Biochemist: A cysteine at the end of a helix sits amid acidic side chains on our target, the transcriptional repressor SdpR from Bacillota.

The target sequence is: MDYERFAKILKVMSDKSRLEIIDMLSCGELCACDILEHFDFSQPTLSHHMKQLKECGLISSYKDGTKVMYVLNDVLCKEMMSFQSDLFNASERCICHSSK

The starting minibinder, our first reference, is: GLSPEEEVREVREEFERLKREIERAIERGASLEELKRLLRLLMEFREEAERIAERFRELNLKALRPIREIARRVARFLFRLKKRIRRFAEENQ

The predicted pose of the binder on its target:
Amino acid sequence: MDYERFAKILKVMSDKSRLEIIDMLSCGELCACDILEHFDFSQPTLSHHMKQLKECGLISSYKDGTKVMYVLNDVLCKEMMSFQSDLFNASERCICHSSK
Amino acid sequence: GLSPEEEVREVREEFERLKREIERAIERGASLEELKRLLRLLMEFREEAERIAERFRELNLKALRPIREIARRVARFLFRLKKRIRRFAEENQ
Repeated sequence: MDYERFAKILKVMSDKSRLEIIDMLSCGELCACDILEHFDFSQPTLSHHMKQLKECGLISSYKDGTKVMYVLNDVLCKEMMSFQSDLFNASERCICHSSK
Repeated sequence: GLSPEEEVREVREEFERLKREIERAIERGASLEELKRLLRLLMEFREEAERIAERFRELNLKALRPIREIARRVARFLFRLKKRIRRFAEENQ
């Protein structure tokens, strides 16, 4: 993770609906119909949001029969949390010893 | 052990019991601490359901579809509880 990569992901996250979608997916895998049930917007609007989230890597998708399922990328989310922690605080790099 | 279909039935029944427990706790005005405890229990349940689904997927079992359906219902309920707790915490600052 570097500044450029982190900034690109933050730009995608800087939308109320996309934050809510991430929040929903943190609770488990969902299909488009599950997500739309929470929002008043159209299928094309959801498709736009999901495209943005997929392109930055925050979510992935797979087919389960006729449904497309969406999954939060836990690994990337943990990398972002770690990078953000370093930005706001003295990092382990700055301390120059084990975190123990 | 249980057949895959029996596991699905047991998971579904356990979810319904946990859901009723949480709904009753909300109705009786449960504290923020109690709701957070119930959220942790529901999260643990979701993790167990996910482990079962992964095993069913690896074994290419037909029961995969019904277990995934339950997991989706759990995720939706978990999100609703998470939002209620967040709102409760903000209002009781």

Structural biologist: Every structure and outcome here comes from computation, not from an assay.

Biochemist: Estimate whether R65H+R76M+L78M improves, impairs, or maintains binding.

Structural biologist: It improves predicted binding and becomes the reference. All three edits lie on binder helix 3. His65 gains a hydrogen bond to target Asp64. Met76 trades salt bridges to target Asp34 and Glu37 for packing against Met24 and Leu30, still touching Asp34. Met78, like the leucine, rests on target Cys27. Covering nonpolar surface may help, but no edit is isolated.

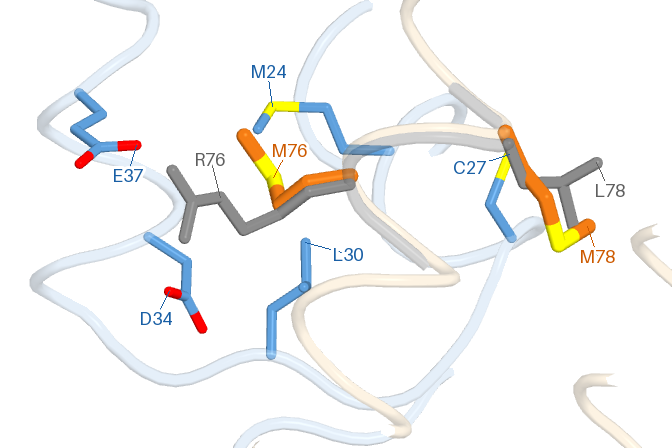
R76M+L78M, with old side chains gray, new ones orange, and target Met24, Cys27, Leu30, Asp34 and Glu37 blue. In every panel, a dashed line is a polar contact in that particular model; the description keeps to bonds found in a majority of the models.

Biochemist: Is the binder worse than the reference after R68A+R72P+M78K?

Structural biologist: Yes, it is predicted to bind far worse. Ala68 loses the salt bridge to target Asp64 and packing on Tyr62. Pro72 only grazes the target, where arginine packs broadly and pairs with Asp34; proline may also distort helix 3. Lys78 still meets target Cys27.

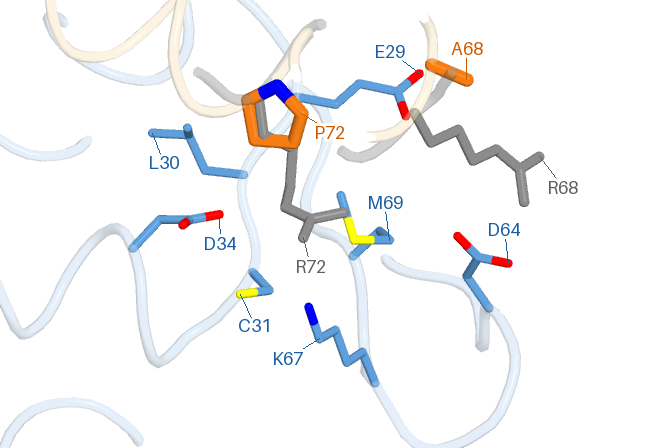
R72P+R68A near target Leu30, Asp34, Asp64 and Met69.

Biochemist: Would R46Y+E50N+R68Y be a step backward?

Structural biologist: Yes, modelled binding worsens greatly. On binder helix 2, Tyr46 shifts a hydrogen bond from the target backbone at Cys27 to Glu29, and Asn50 has no stable contact. Tyr68 touches target Asp64 but loses the salt bridge and the Tyr62 packing, a plausible cost.

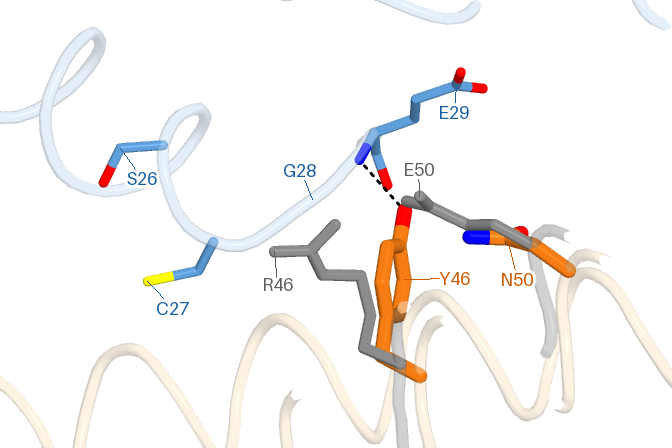
R46Y+E50N beside target Cys27, Gly28 and Glu29.

Biochemist: Rate R46Y+M78Q as positive, negative, or null for affinity.

Structural biologist: Null, by prediction, so the reference stays. Tyr46 again lies against target Gly28 and bonds to the Glu29 backbone, while Gln78 adds a hydrogen bond to the target's Cys27 backbone. Tyr46 seems tolerable, suggesting that the previous loss comes from E50N or R68Y.

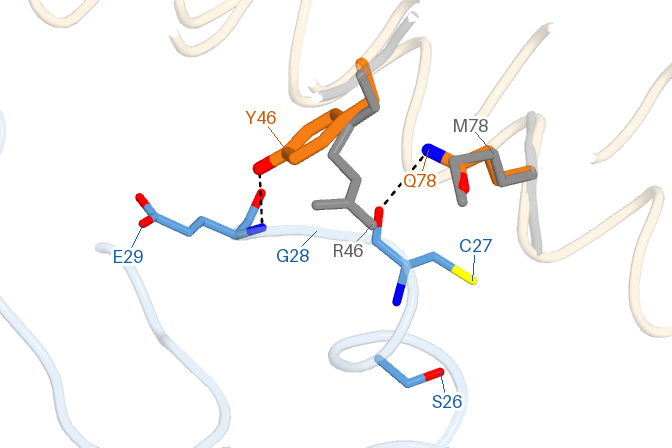
R46Y+M78Q beside target Ser26 through Glu29.

Biochemist: Does E50Y+F79Y improve, impair, or maintain binding?

Structural biologist: It improves computed binding, and both edits carry forward. Where glutamate hardly reaches the target, Tyr50 packs against Glu29 and hydrogen-bonds to its backbone, perhaps also easing charge repulsion. Tyr79 keeps the ring's contacts with target Asp23, Met24 and His38 and adds Cys27. Either or both could be responsible.

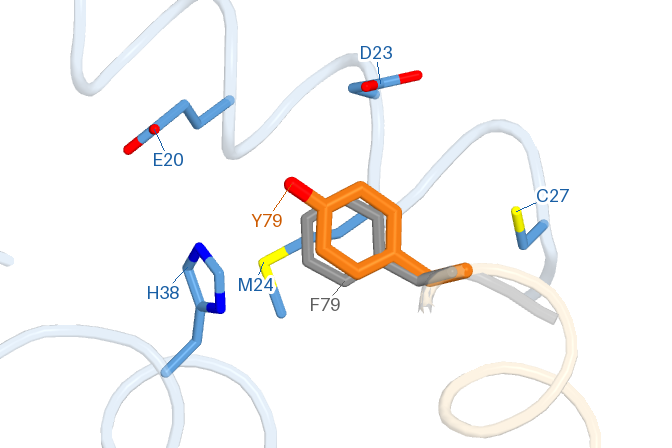
F79Y among target Asp23, Met24, Cys27 and His38.

Biochemist: Is the binder worse than this reference after Y50R+Y79F?

Structural biologist: Yes, it is expected to bind worse. Arg50 finds no lasting partner, despite the nearby charge of target Glu29, and Phe79 lets go of target Cys27. This supports the tyrosine pair without separating their contributions.

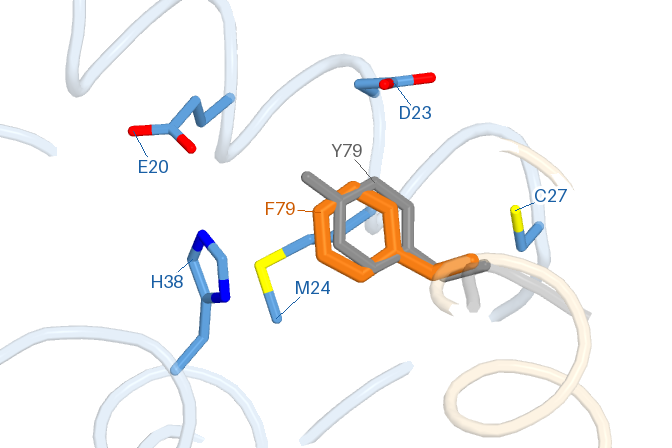
Y79F among target Asp23, Met24, Cys27 and His38.

Biochemist: Would L64V+R68Q+R86K be a step backward?

Structural biologist: Yes, predicted binding worsens. Val64 loses only a faint touch on target Asp64, and Lys86 preserves the salt bridge to target Asp23. Gln68 hydrogen-bonds to target Tyr62 but gives up the charge pairing with Asp64, making it the likeliest cause.

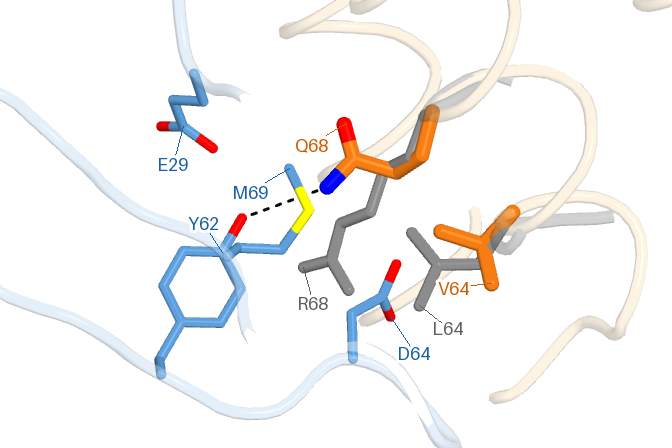
R68Q+L64V near target Tyr62 and Asp64.

Biochemist: Rate S3A+K83L for affinity.

Structural biologist: Null, as modelled. Binder position 3 is in a loop with no stable target contact either way. Position 83, on helix 3, merely brushes target His38, plus Asp23 as leucine. Both appear peripheral.

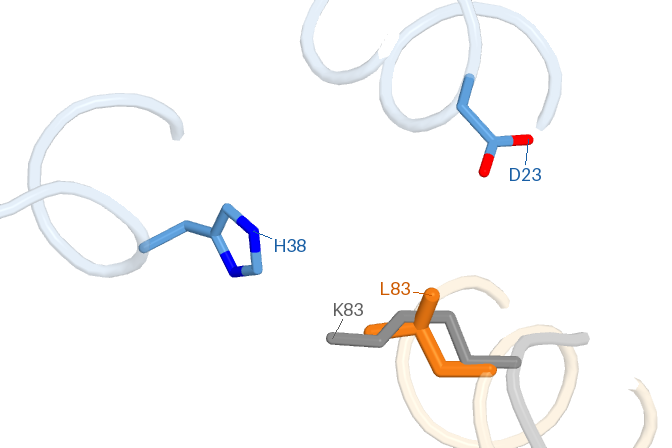
K83L near target Asp23 and His38.

Biochemist: Estimate what H65S+E90A does to binding.

Structural biologist: It likely maintains predicted binding; the reference is unchanged. Ser65 drops the hydrogen bond and packing with target Asp64, so these seem dispensable. Binder position 90 engages nothing on the target before or after.

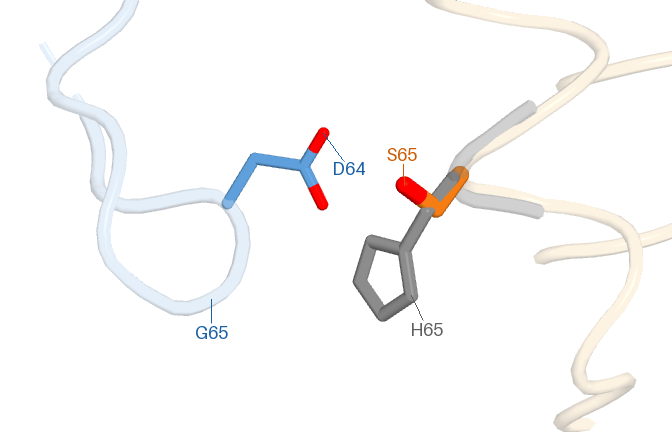
H65S beside target Asp64 and Gly65.

Biochemist: Is the binder worse after H65P+K82H?

Structural biologist: Yes, computed binding is much worse. His82 scarcely reaches the target, whereas lysine pairs with Asp23 and hydrogen-bonds to Ser26. Pro65 loses target Asp64, but so does the tolerated serine. I suspect the missing lysine, helix strain from proline, or both.

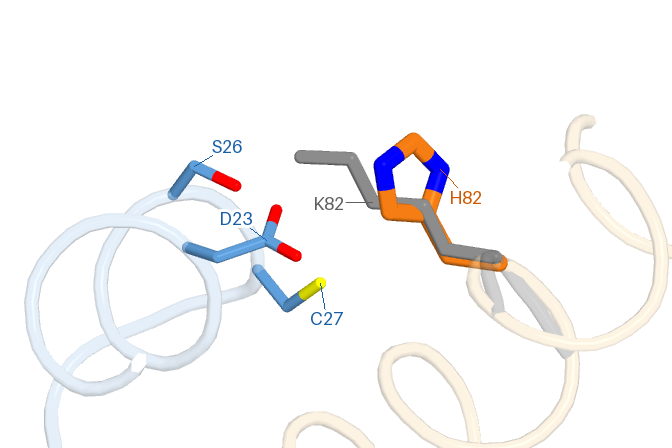
K82H near target Asp23, Ser26 and Cys27.

Biochemist: Would R72L+A75V set the binder back?

Structural biologist: Yes, modelled binding worsens. Arg72 spans target Leu30, Cys31, Asp34, Lys67 and Met69; leucine keeps only Leu30. Val75 adds target Leu30 to alanine's Cys27 and Gly28 contacts, and binder Arg73 takes over the Asp34 salt bridge, apparently without making up the loss.

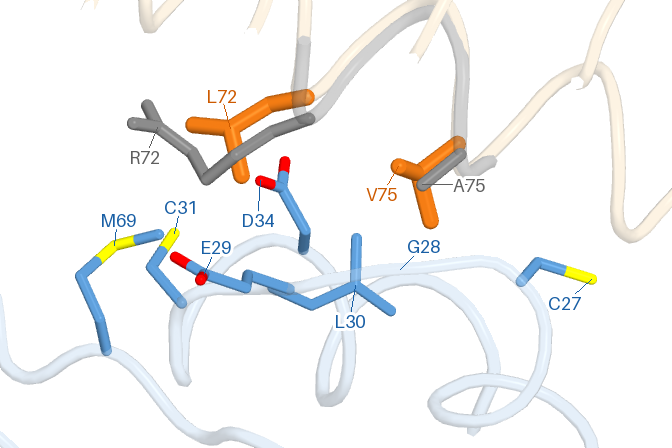
R72L+A75V against target Cys27, Gly28, Leu30 and Asp34.

Biochemist: Is R46F+R68Q+M78L positive, negative, or null for affinity?

Structural biologist: Strongly negative, by prediction. The binder cannot be placed reliably, so new contacts cannot explain it. The edits remove the arginines that bond to the target's Cys27 backbone and Asp64, while Leu78 restores the starting residue.

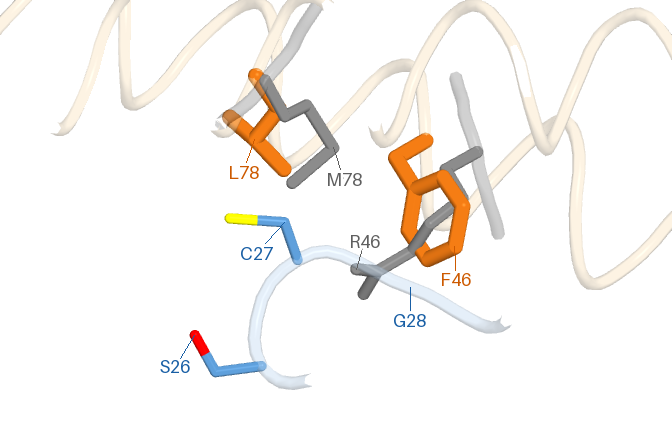
R46F+M78L with target Ser26, Cys27 and Gly28.

Biochemist: Estimate whether A75M+Y79N improves, impairs, or maintains binding.

Structural biologist: It severely impairs predicted binding and leaves the arrangement uncertain. In the reference, Ala75 sits against target Cys27 and Gly28, where methionine may be too bulky. Asparagine probably cannot replace the ring covering target Met24 and His38.

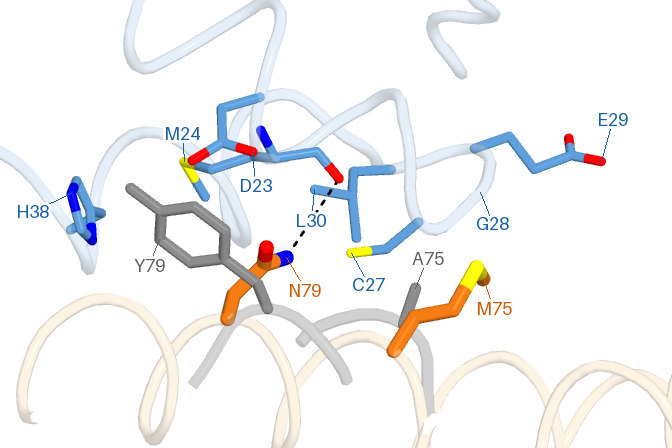
Y79N+A75M with target Met24, Cys27, Gly28 and His38.

Biochemist: Does H65E+M78I+R86V make a worse binder than the reference?

Structural biologist: Yes, it is expected to bind worse. Val86 forfeits the salt bridge to target Asp23. Glu65 leaves target Asp64, possibly repelled, and only skims Lys67. Ile78 stays on target Cys27, though binder Ala75 loses that contact. Any of these could contribute.

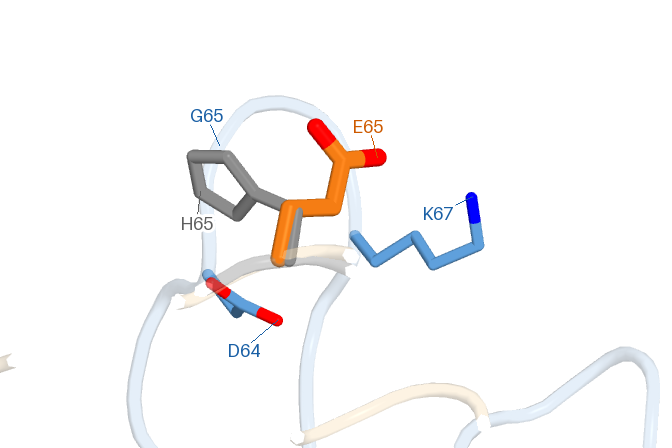
H65E near target Asp64, Gly65 and Lys67.

Biochemist: Would Y50H+M78R be a step backward?

Structural biologist: Yes, a large one in computed binding. His50 loses the backbone hydrogen bond and nearly all contact with target Glu29. Arg78 bonds to the target backbone at Ser26 and Cys27, but binder Arg46 and Ala75 both lose Cys27, suggesting that the new arginine displaces its neighbours.

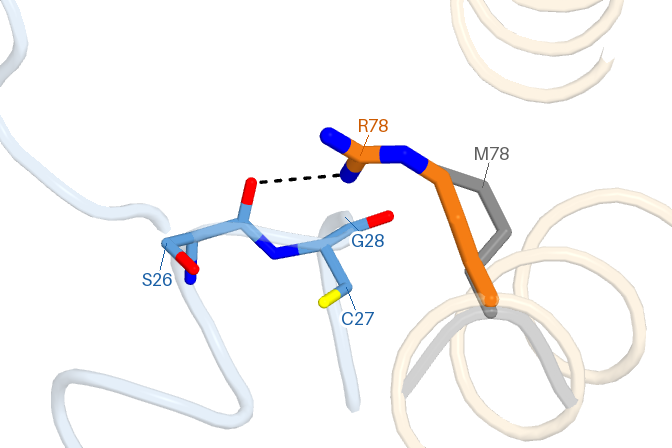
M78R beside target Ser26, Cys27 and Gly28.

Biochemist: Rate R72W+Y79E+K82R for affinity.

Structural biologist: Strongly negative, as predicted, with no trustworthy placement to read contacts from. Tryptophan cannot reproduce Arg72's salt bridge to target Asp34, and Glu79 would replace a packed ring with an acid near target Asp23. Arg82 keeps the lysine's charge, but its own effect is unknown.

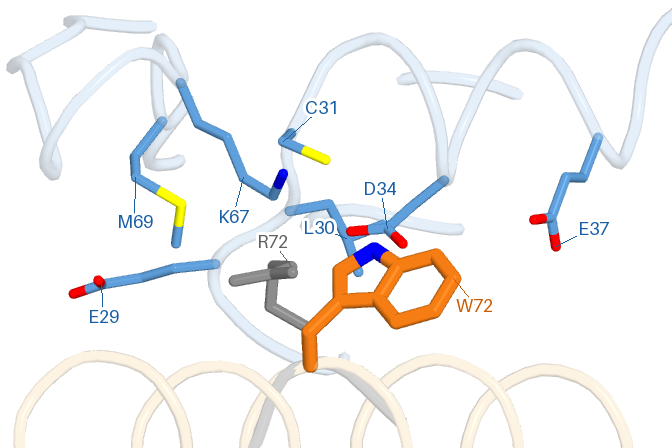
R72W, laid onto the earlier design's pose, near target Leu30, Cys31, Asp34 and Met69.

Biochemist: Which design is best overall?

Structural biologist: The one carrying E50Y+R65H+R76M+L78M+F79Y, predicted to bind far better than the start, with a confidently modelled interface.

Its sequence is: GLSPEEEVREVREEFERLKREIERAIERGASLEELKRLLRLLMEFREEAYRIAERFRELNLKALHPIREIARRVAMFMYRLKKRIRRFAEENQ

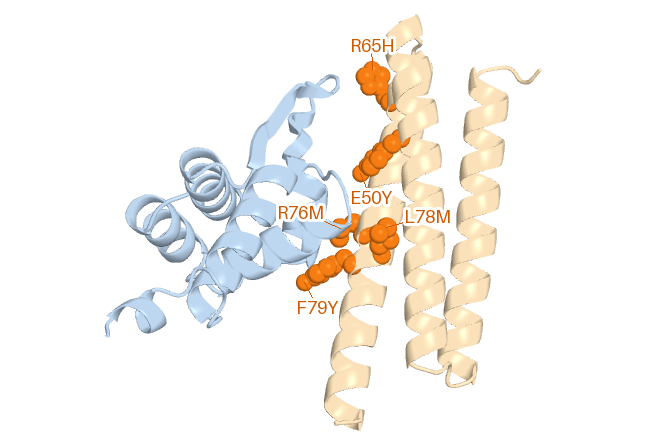
The final complex, with the target pale blue, the binder pale orange, and side chains that differ from the start as orange spheres.

Biochemist: What does this target want from a binder?

Structural biologist: The predictions favor positive side chains along helix 3 facing the target's aspartates: binder Arg68 with Asp64, Arg72 with Asp34, and Lys82 and Arg86 with Asp23. Between them, they favor small Ala75, nonpolar Met76 and Met78, and aromatic Tyr79 over the target's Met24, Cys27 and Leu30 patch. From helix 2, Arg46 and Tyr50 supply hydrogen bonds to the target backbone. Binder positions 3, 83 and 90 look permissive, and 65 accepts serine.

They disfavor prolines in helix 3, removing those aspartate partners, losing either tyrosine, and positive charge at binder position 78. Since the edits always come in groups, each single-position preference remains an inference.